Side-chain recognition between an antibody Fv and a helix-turn-helix protein

The target is a small protein containing a cro/C1-type helix-turn-helix domain. Its site spans short helices and the loops between them, combining small, uncharged residues with basic and acidic patches.

Target sequence: MSRRKNNGSKIALARKELNLTQKQLAATTGINKSTLSQIENGKFSGSLDILERYLDALDLQLTVEPKKRQLPDWDELDTLFGDE

Starting Fv: VH: EVQLQQSGPELVQPGASVKISCKTSGYNIEKFEMHWVKQSHGKSLEWIGGIYPKRGTPSYKQSFKDKATLTVDKSSSTAYMELNSLTSEDSAVYYCATGMFTYWGQGTLVTVSA VL: DILLTQSPAILSVSPGERVSFSCRASQSVRDDLHWFQQRINGSPRLLIEYADELASGIPSRFSGSGSGTDFTLTINSVESEDIADYYCQQNYDEVITFGSGTKLEIK

The two are predicted to dock like this:
């Protein structure tokens, strides 16, 4: 599942927890319903300004975090060194 | 009842600045995008930009980015638009409007004359 | 920017007639096309949202249709209070634009 689909699902959950429809949020944010749906389904490719406005309406924010390094486990290290 | 009350008409000289206010009542100003719209005499409506108070950063149509400045004072429930370096081409009626343009102010006439 | 072209510029009709207003977009806006009425000396008033959804408090003689690039606003039986300018507006794009407008006159 793409990160956009994962984030979209979290956004949809936040809206549903507030018991708000996409149409209600369109009416307040000025963002059309189709764009809100695209955001929640991971299909939105527009500006960061639009995304951030929607997130602010839902009391959400974006954060920037380093990717977690995926360290080799012992089995992978044994394969690399131990071709025993 | 939701109401948007704009400041009164302005007669200004070229090169001056003007600040138009849009006072809101009957709703929480923080929850709604506020748009500003220009209408020159006998012409169509032109979107200037908008500001979502919870976000705070305005967005502008490119042609107005150096002309208009949008702000909100949450404590007074008032949105503002400042227009700078006025010329006769800026003479128009200016509207504030909310969200999906459901509620509109009454308009503010700005007349720029030498 | 998405250009909205309305035609004709002026419609002149008798009371009780059916009238239709055309709005054409320079590119598809899906159903993100909305209609406004502006009476003389008045502020714009939302009539139709999302091409065909009647806004709250608007009489049922108003209706909208279309999608993509071609849209129509219809007044089934024109009344004298309908004398106004009519504008289409799109918010499909981040830059919001309004149509050129059509003036409705009553003969």
């Amino acid at each position: 599942m793409s990160r956009r689909k994962n984030n979209g699902s979290k956004i949809a959950l936040a809206r549903k927890e507030l018991n708000l429809t996409q149409k209600q949020l369109a009416a307040t944010t000025g963002i059309n319903k189709s764009t809100l749906s695209q955001i929640e389904n991971g299909k939105f490719s527009g500006s960061l300004d639009i995304l951030e406005r929607y997130l602010d309406a839902l009391d959400l924010q974006l954060t920037v975090e380093p990717k977690k390094r995926q360290l080799p486990d012992w089995d992978e290290l044994d394969t690399l060194f131990g071709d025993e | 009842e939701v109401q948007l009350q704009q400041s009164g008409p302005e007669l200004v000289q070229p090169g001056a600045s003007v600040k138009i206010s849009c006072k809101t009542s009957g709703y929480n100003i923080e929850k709604f995008e506020m748009h500003w719209v220009k209408q020159s005499h006998g012409k169509s409506l032109e979107w200037i930009g908008g500001i979502y108070p919870k976000r705070g950063t305005p967005s502008y149509k490119q042609s107005f980015k150096d002309k208009a400045t949008l702000t909100v004072d949450k404590s007074s429930s008032t949105a503002y638009m400042e227009l700078n370096s006025l010329t006769s081409e800026d003479s128009a009626v200016y509207y504030c409007a909310t969200g999906m343009f459901t509620y509109w102010g009454q308009g503010t006439l700005v007349t720029v004359s030498a | 920017d998405i250009l909205l072209t309305q035609s004709p510029a002026i419609l002149s009709v008798s009371p009780g007639e059916r009238v239709s207003f055309s709005c054409r977009a320079s590119q598809s806006v899906r159903d993100d096309l909305h209609w406004f009425q502006q009476r003389i000396n008045g502020s714009p008033r939302l009539l139709i949202e999302y091409a065909d959804e009647l806004a709250s408090g608007i009489p049922s003689r108003f209706s909208g249709s279309g999608s993509g690039t071609d849209f129509t606003l219809t007044i089934n039986s024109v009344e004298s209070e309908d004398i106004a300018d009519y504008y289409c507006q799109q918010n499909y794009d981040e830059v919001i634009t309004f149509g050129s407008g059509t003036k409705l006159e009553i003969k």

Numbering runs sequentially along each chain, without a standard antibody scheme, and residues given without a chain belong to the target. All structures and binding effects described here are calculated, not observed.

The first mutant, heavy-chain Ser59→Thr with light-chain Asp32→Asn, is computed to be strongly unfavorable. In the starting design the serine grazes Arg53 and the aspartate packs against Asn32. Both substitutions are conservative, yet no reliable pose emerges, and these modest contacts do not explain why.

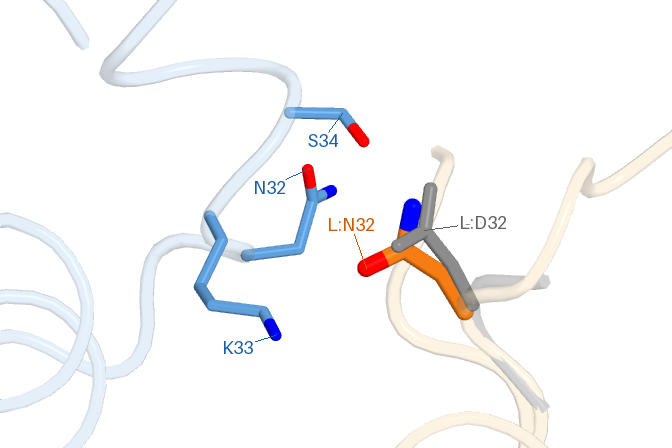
Light-chain Asp32→Asn overlaid on the earlier pose near Asn32, Lys33 and Ser34, with the old side chain gray, the new one orange and target residues blue. The close-ups each come from a single predicted structure, whose polar contacts are dashed; the text counts only contacts that most of the models share.

Heavy-chain Arg55→Tyr with Met100→Tyr is predicted to be severely damaging, leaving the pose uncertain. The arginine forms salt bridges with Asp49 and Glu52, which tyrosine cannot replace. The flexible methionine lies over Ala26, Ala27 and Gly30, where a rigid ring may fit poorly.

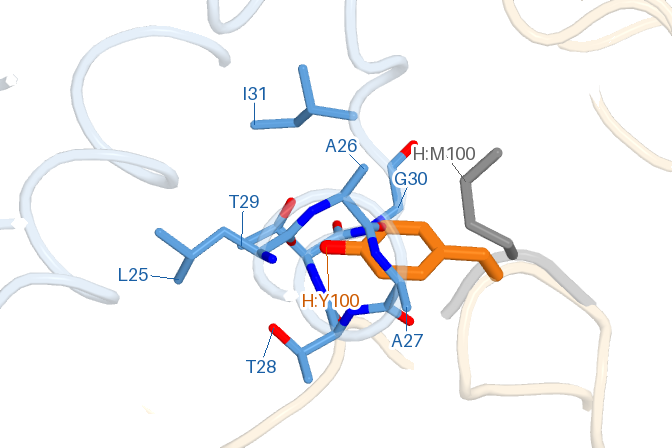
Heavy-chain Met100→Tyr overlaid on the earlier pose near Ala26, Ala27 and Gly30.

Pairing heavy-chain Arg55→Leu with light-chain Tyr50→Pro is also computed to be highly unfavorable, with no dependable pose. Again the charge facing the acidic patch is removed. Proline, for its part, is unlikely to reproduce the tyrosine's packing on Asn32 and Lys33 or its hydrogen bond to the Lys33 backbone.

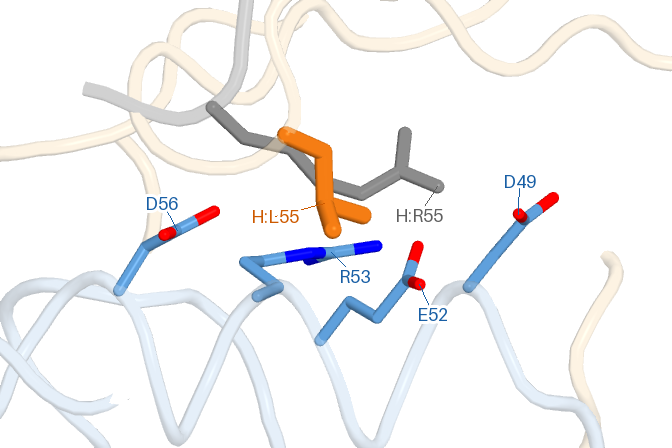
Heavy-chain Arg55→Leu overlaid on the earlier pose near Asp49, Glu52, Arg53 and Asp56.

For heavy-chain Phe32→Tyr with Gly99→Ser, the prediction is severe damage and an unresolved binding mode. The phenylalanine rests on Thr28, and the glycine skims Ala27, Thr28 and Gly30. Each substitution adds a hydroxyl where space may be short.

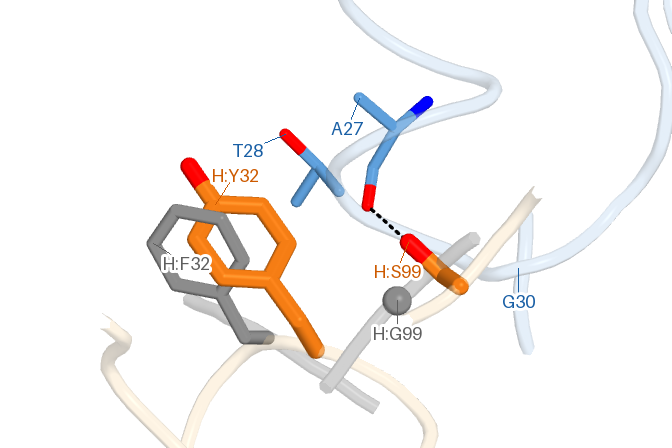
Heavy-chain Gly99→Ser and Phe32→Tyr beside Ala27, Thr28 and Gly30.

The next mutant combines heavy-chain Glu33→Asp and Tyr52→Phe with light-chain Asp32→Asn and Tyr50→Glu, and is computed to be strongly unfavorable. Shortening the glutamate may strain its salt bridge with Arg53, while the light chain gives up the ring that covers Asn32 and Lys33. Without a trustworthy pose, the cause cannot be assigned.

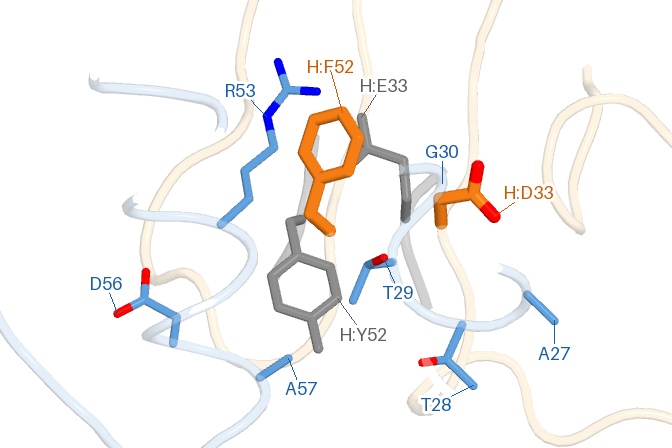
Heavy-chain Glu33→Asp and Tyr52→Phe near Thr28, Thr29, Arg53 and Asp56.

Heavy-chain Lys31→Ala with Tyr52→His is predicted to be very damaging, and the Fv cannot be placed with confidence. The lysine only brushes Thr28, whereas the tyrosine packs on Thr29, Arg53, Asp56 and Ala57. A smaller, more polar ring may cover that surface less well.

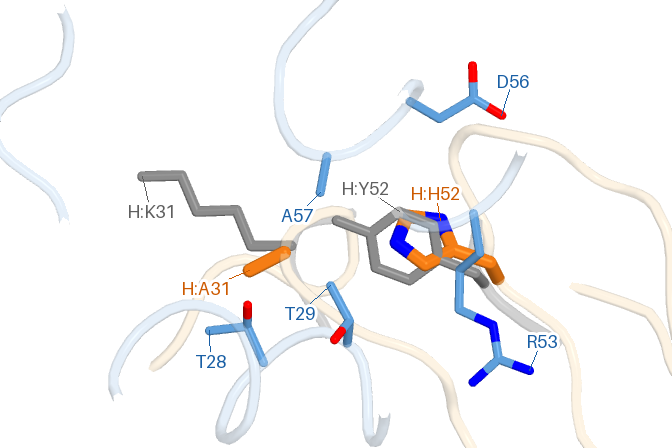
Heavy-chain Tyr52→His and Lys31→Ala overlaid on the earlier pose near Thr28, Arg53 and Asp56.

Light-chain Arg30→Leu with Tyr50→Thr is computed to be highly unfavorable, again without a settled pose. The arginine has only glancing contacts, around Ser34 and Gln38. Loss of the tyrosine's broad face against Asn32 and Lys33 is the likelier cause, though it is not isolated.

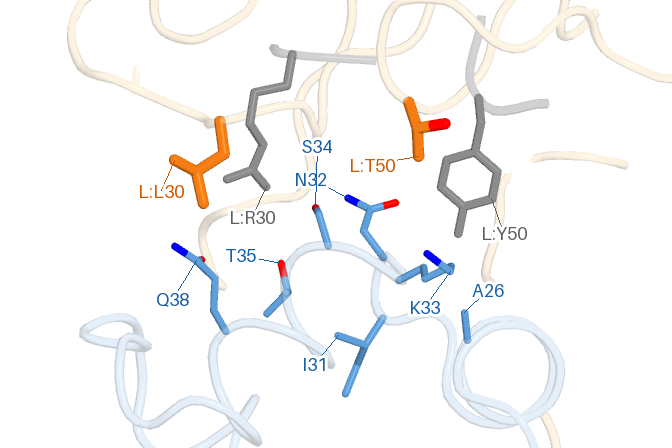
Light-chain Tyr50→Thr and Arg30→Leu near Asn32, Lys33, Ser34 and Gln38.

With heavy-chain Lys31→Val and Lys54→Leu, the predicted damage is severe and the pose indeterminate. Heavy-chain Lys54 donates a hydrogen bond to the Asp56 backbone and pairs with Asp59, and a leucine side chain can do neither. The starting design remains the best design so far.

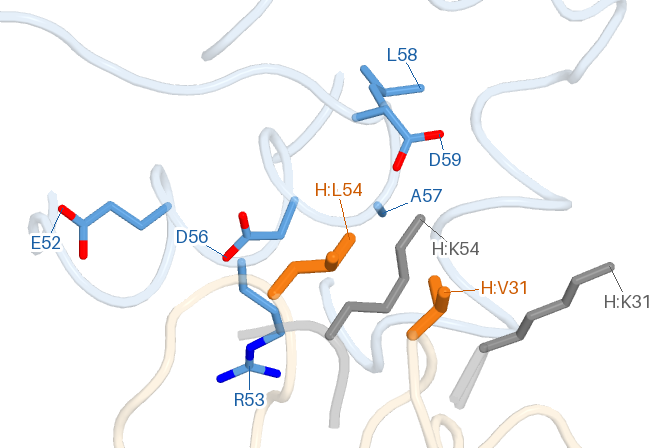
Heavy-chain Lys54→Leu and Lys31→Val overlaid on the earlier pose near Asp56 and Asp59.

Heavy-chain Glu33→Phe with light-chain Asp93→Ser is predicted to be advantageous. The phenylalanine sacrifices the salt bridge with Arg53 but keeps the backbone hydrogen bond to Thr28 and the packing on Thr29 and Arg53. A ring may suit this spot because it can lie against both a threonine methyl and an arginine's flat guanidinium group. Neither the old nor the new light-chain residue touches the target steadily, although removing a charge could still matter. Elsewhere, heavy-chain Ser59 gains a hydrogen bond to Asp49, while some packing by other residues is lost. Both substitutions are carried forward.

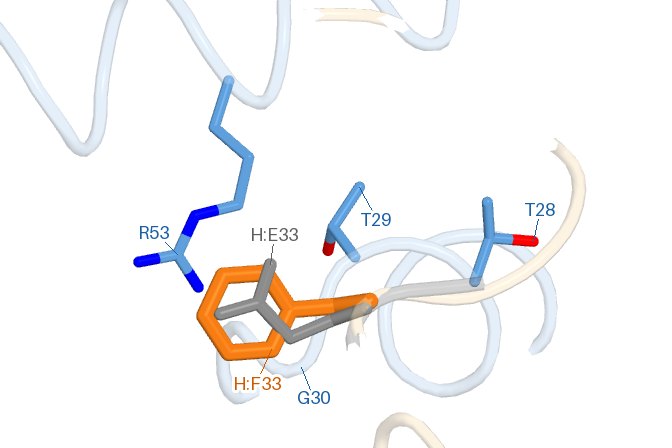
Heavy-chain Glu33→Phe beside Thr28, Thr29, Gly30 and Arg53.

Adding heavy-chain Phe32→Leu and light-chain Tyr92→Asp is computed to be favorable. Leucine keeps the ring's contact with Ala27 but not with Thr28, and its heavy-chain neighbors gain backbone hydrogen bonds, Lys31 to Thr28 and Phe33 to Ala27. The smaller side chain may let the loop settle closer. The aspartate's backbone bonds to Asn32, which the tyrosine scarcely reached. Although heavy-chain Arg55 loses its salt bridge with Asp49, this becomes the best design so far.

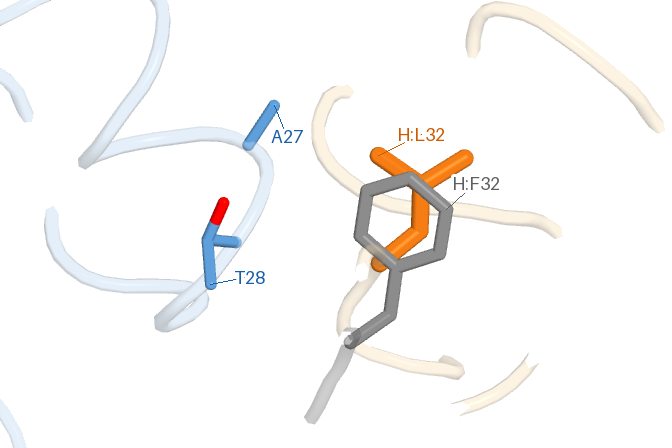
Heavy-chain Phe32→Leu beside Ala27 and Thr28.

Heavy-chain Gly99→Leu together with light-chain Tyr50→Gln, Asp92→Gln and Glu94→Leu is predicted to be strongly damaging. The heavy-chain leucine packs on Ala27 and Thr28, but the newly gained heavy-chain backbone bonds to those residues disappear. In the light chain, Gln50 loses the tyrosine's packing on Lys23 and Lys33, Gln92 preserves the backbone bond to Asn32, and Leu94 still meets Ile50 but cannot bond to Ser47.

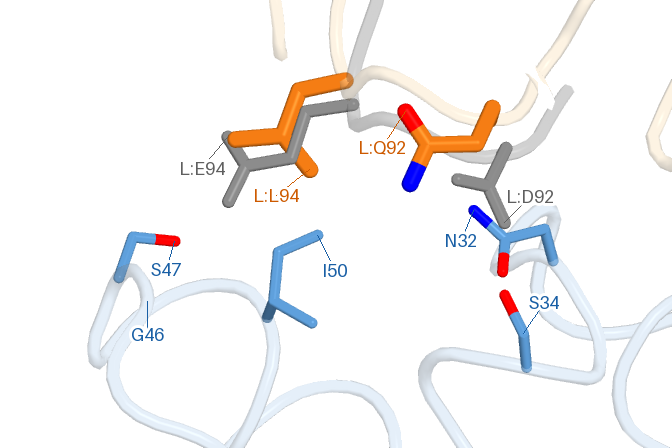
Light-chain Glu94→Leu and Asp92→Gln near Asn32, Ser47 and Ile50.

A mutant carrying heavy-chain His35→Arg and Gly99→Leu with light-chain Arg30→Asn and Tyr50→Arg is computed to be very unfavorable and yields no credible pose. The histidine and the original arginine have little or no target contact. Replacing the tyrosine puts a positive charge beside Lys23 and Lys33, so repulsion may add to crowding by the leucine.

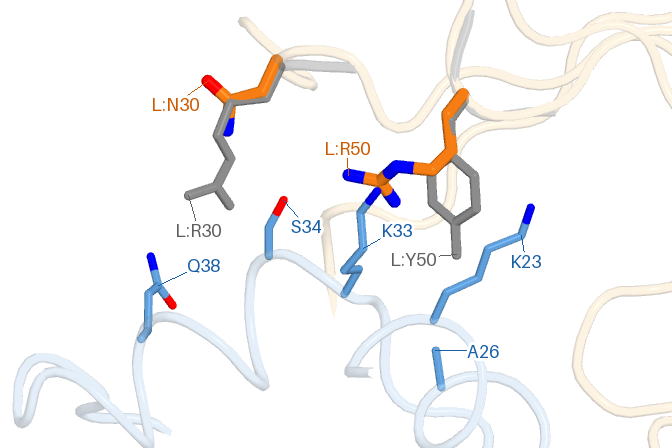
Light-chain Tyr50→Arg and Arg30→Asn overlaid on the earlier pose near Lys23, Lys33 and Ser34.

Heavy-chain Lys31→Asp with Lys54→Arg is predicted to be tolerated, with essentially no change. The aspartate keeps the bond to Thr28, which uses the binder's backbone and so can survive a charge reversal. Arginine, like lysine, bonds to the Asp56 backbone and forms salt bridges with Asp56 and Asp59. The pair is not adopted at this step.

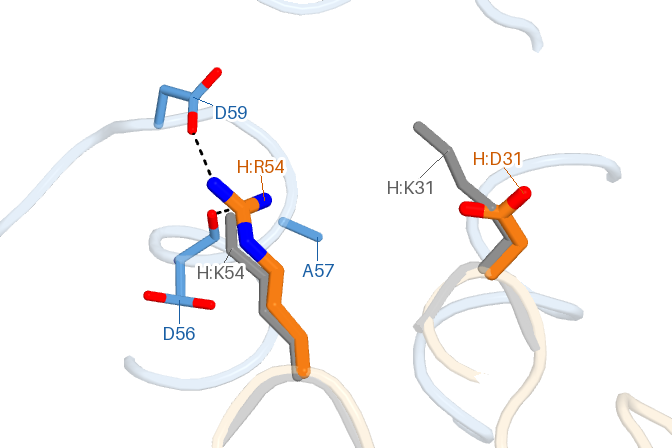
Heavy-chain Lys54→Arg and Lys31→Asp, shown with Asp56, Ala57 and Asp59.

Heavy-chain Phe33→Asn with light-chain Asp92→Gly is computed to be unfavorable. Asparagine keeps the backbone bonds to Ala27 and Thr28 but loses the ring's packing on Arg53. Glycine gives up the bond to Asn32, perhaps through added flexibility, and light-chain Asn91 loses its bond to that residue too. Either change could account for the decline.

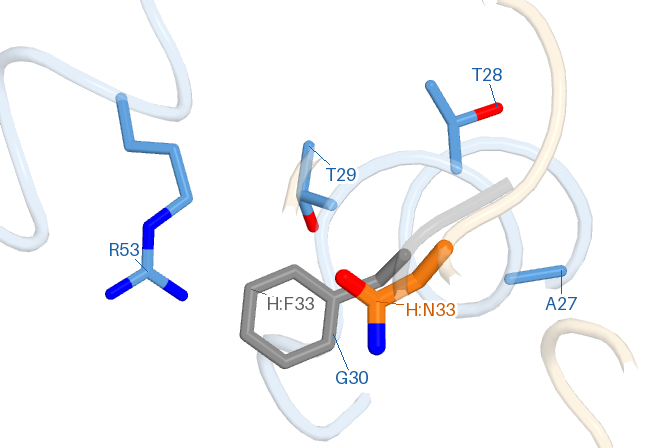
Heavy-chain Phe33→Asn beside Ala27, Thr28, Thr29 and Arg53.

Heavy-chain Lys31→Asp and Lys54→Arg, now joined by light-chain Arg30→Leu and Asp32→Glu, are predicted to be advantageous. Since the heavy-chain pair alone is neutral, the gain probably depends on the light-chain pair. The leucine, like the arginine before it, hardly touches Ser34. The old aspartate bonds to Ser34, whereas the longer glutamate packs on Asn32 and reaches the backbone of Lys33 and Ser34, where amide groups at the start of a helix suit a carboxylate. Light-chain Ser93 also gains hydrogen bonds to Asn32 and Thr35, and light-chain Asn91 to the Gly30 backbone. All four substitutions are kept.

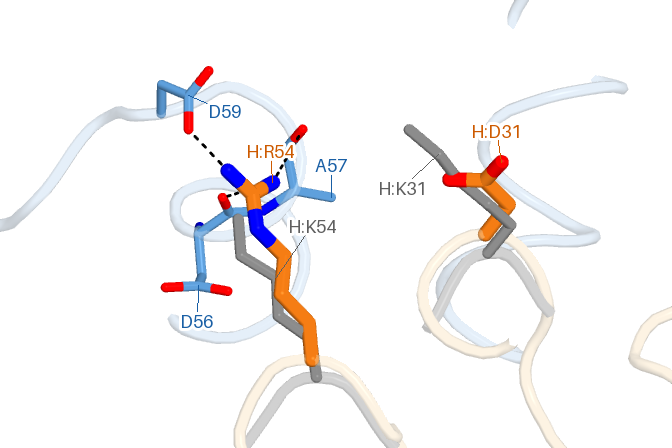
Heavy-chain Lys54→Arg and Lys31→Asp, shown with Asp56, Ala57 and Asp59.

Heavy-chain Gly99→Leu with light-chain Leu30→Phe is computed to be unfavorable. The phenylalanine loses even the faint contact with Ser34. The new leucine again packs on Ala27 and Thr28, and again the backbone bonds from heavy-chain residues 31 and 33 to Thr28 and Ala27, respectively, are lost. The recurrence suggests that a side chain here pushes the neighboring loop away.

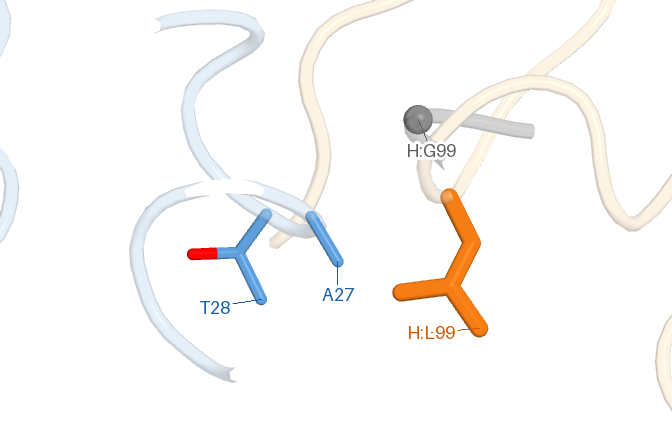
Heavy-chain Gly99→Leu beside Ala27 and Thr28.

The best design overall carries heavy-chain Lys31→Asp, Phe32→Leu, Glu33→Phe and Lys54→Arg with light-chain Arg30→Leu, Asp32→Glu, Tyr92→Asp and Asp93→Ser. It is computed to be far more favorable than the start, and its interface is modelled with confidence.

Final Fv: VH: EVQLQQSGPELVQPGASVKISCKTSGYNIEDLFMHWVKQSHGKSLEWIGGIYPRRGTPSYKQSFKDKATLTVDKSSSTAYMELNSLTSEDSAVYYCATGMFTYWGQGTLVTVSA VL: DILLTQSPAILSVSPGERVSFSCRASQSVLDELHWFQQRINGSPRLLIEYADELASGIPSRFSGSGSGTDFTLTINSVESEDIADYYCQQNDSEVITFGSGTKLEIK

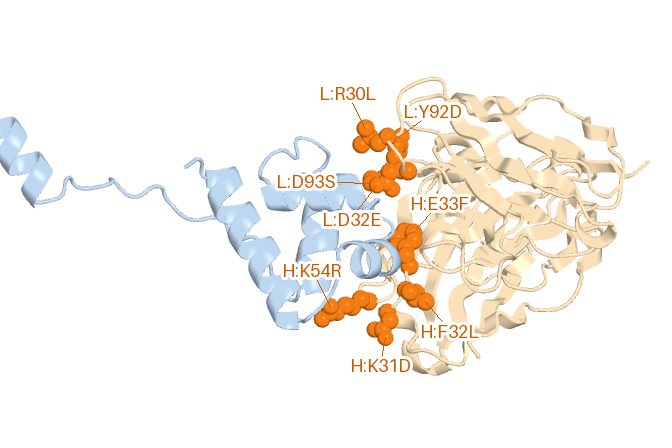
The final complex, with the target pale blue, the binder pale orange and side chains that differ from the start as orange spheres.

The predictions favor a binder that approaches Ala27 and Thr28 closely enough for backbone hydrogen bonding, with heavy-chain Leu32 and Met100 packing alongside, Phe33 covering Thr29 and Arg53, and glycine at heavy-chain position 99. Around Asp56 and Asp59 they favor heavy-chain Tyr52, lysine or arginine at 54, and Arg55. On the light chain, they favor Tyr50 against Lys23 and Lys33, nearby glutamates pairing with Lys23, Glu32 reaching the Lys33 and Ser34 backbone, and polar residues at 91, 93 and 94 bonding to Asn32, Thr35 and Ser47.

They disfavor mutants that add bulk at heavy-chain position 99, remove the positive charges facing the acidic patch, or replace either interface tyrosine. Because substitutions are always tested in groups, each preference for a single position remains an inference.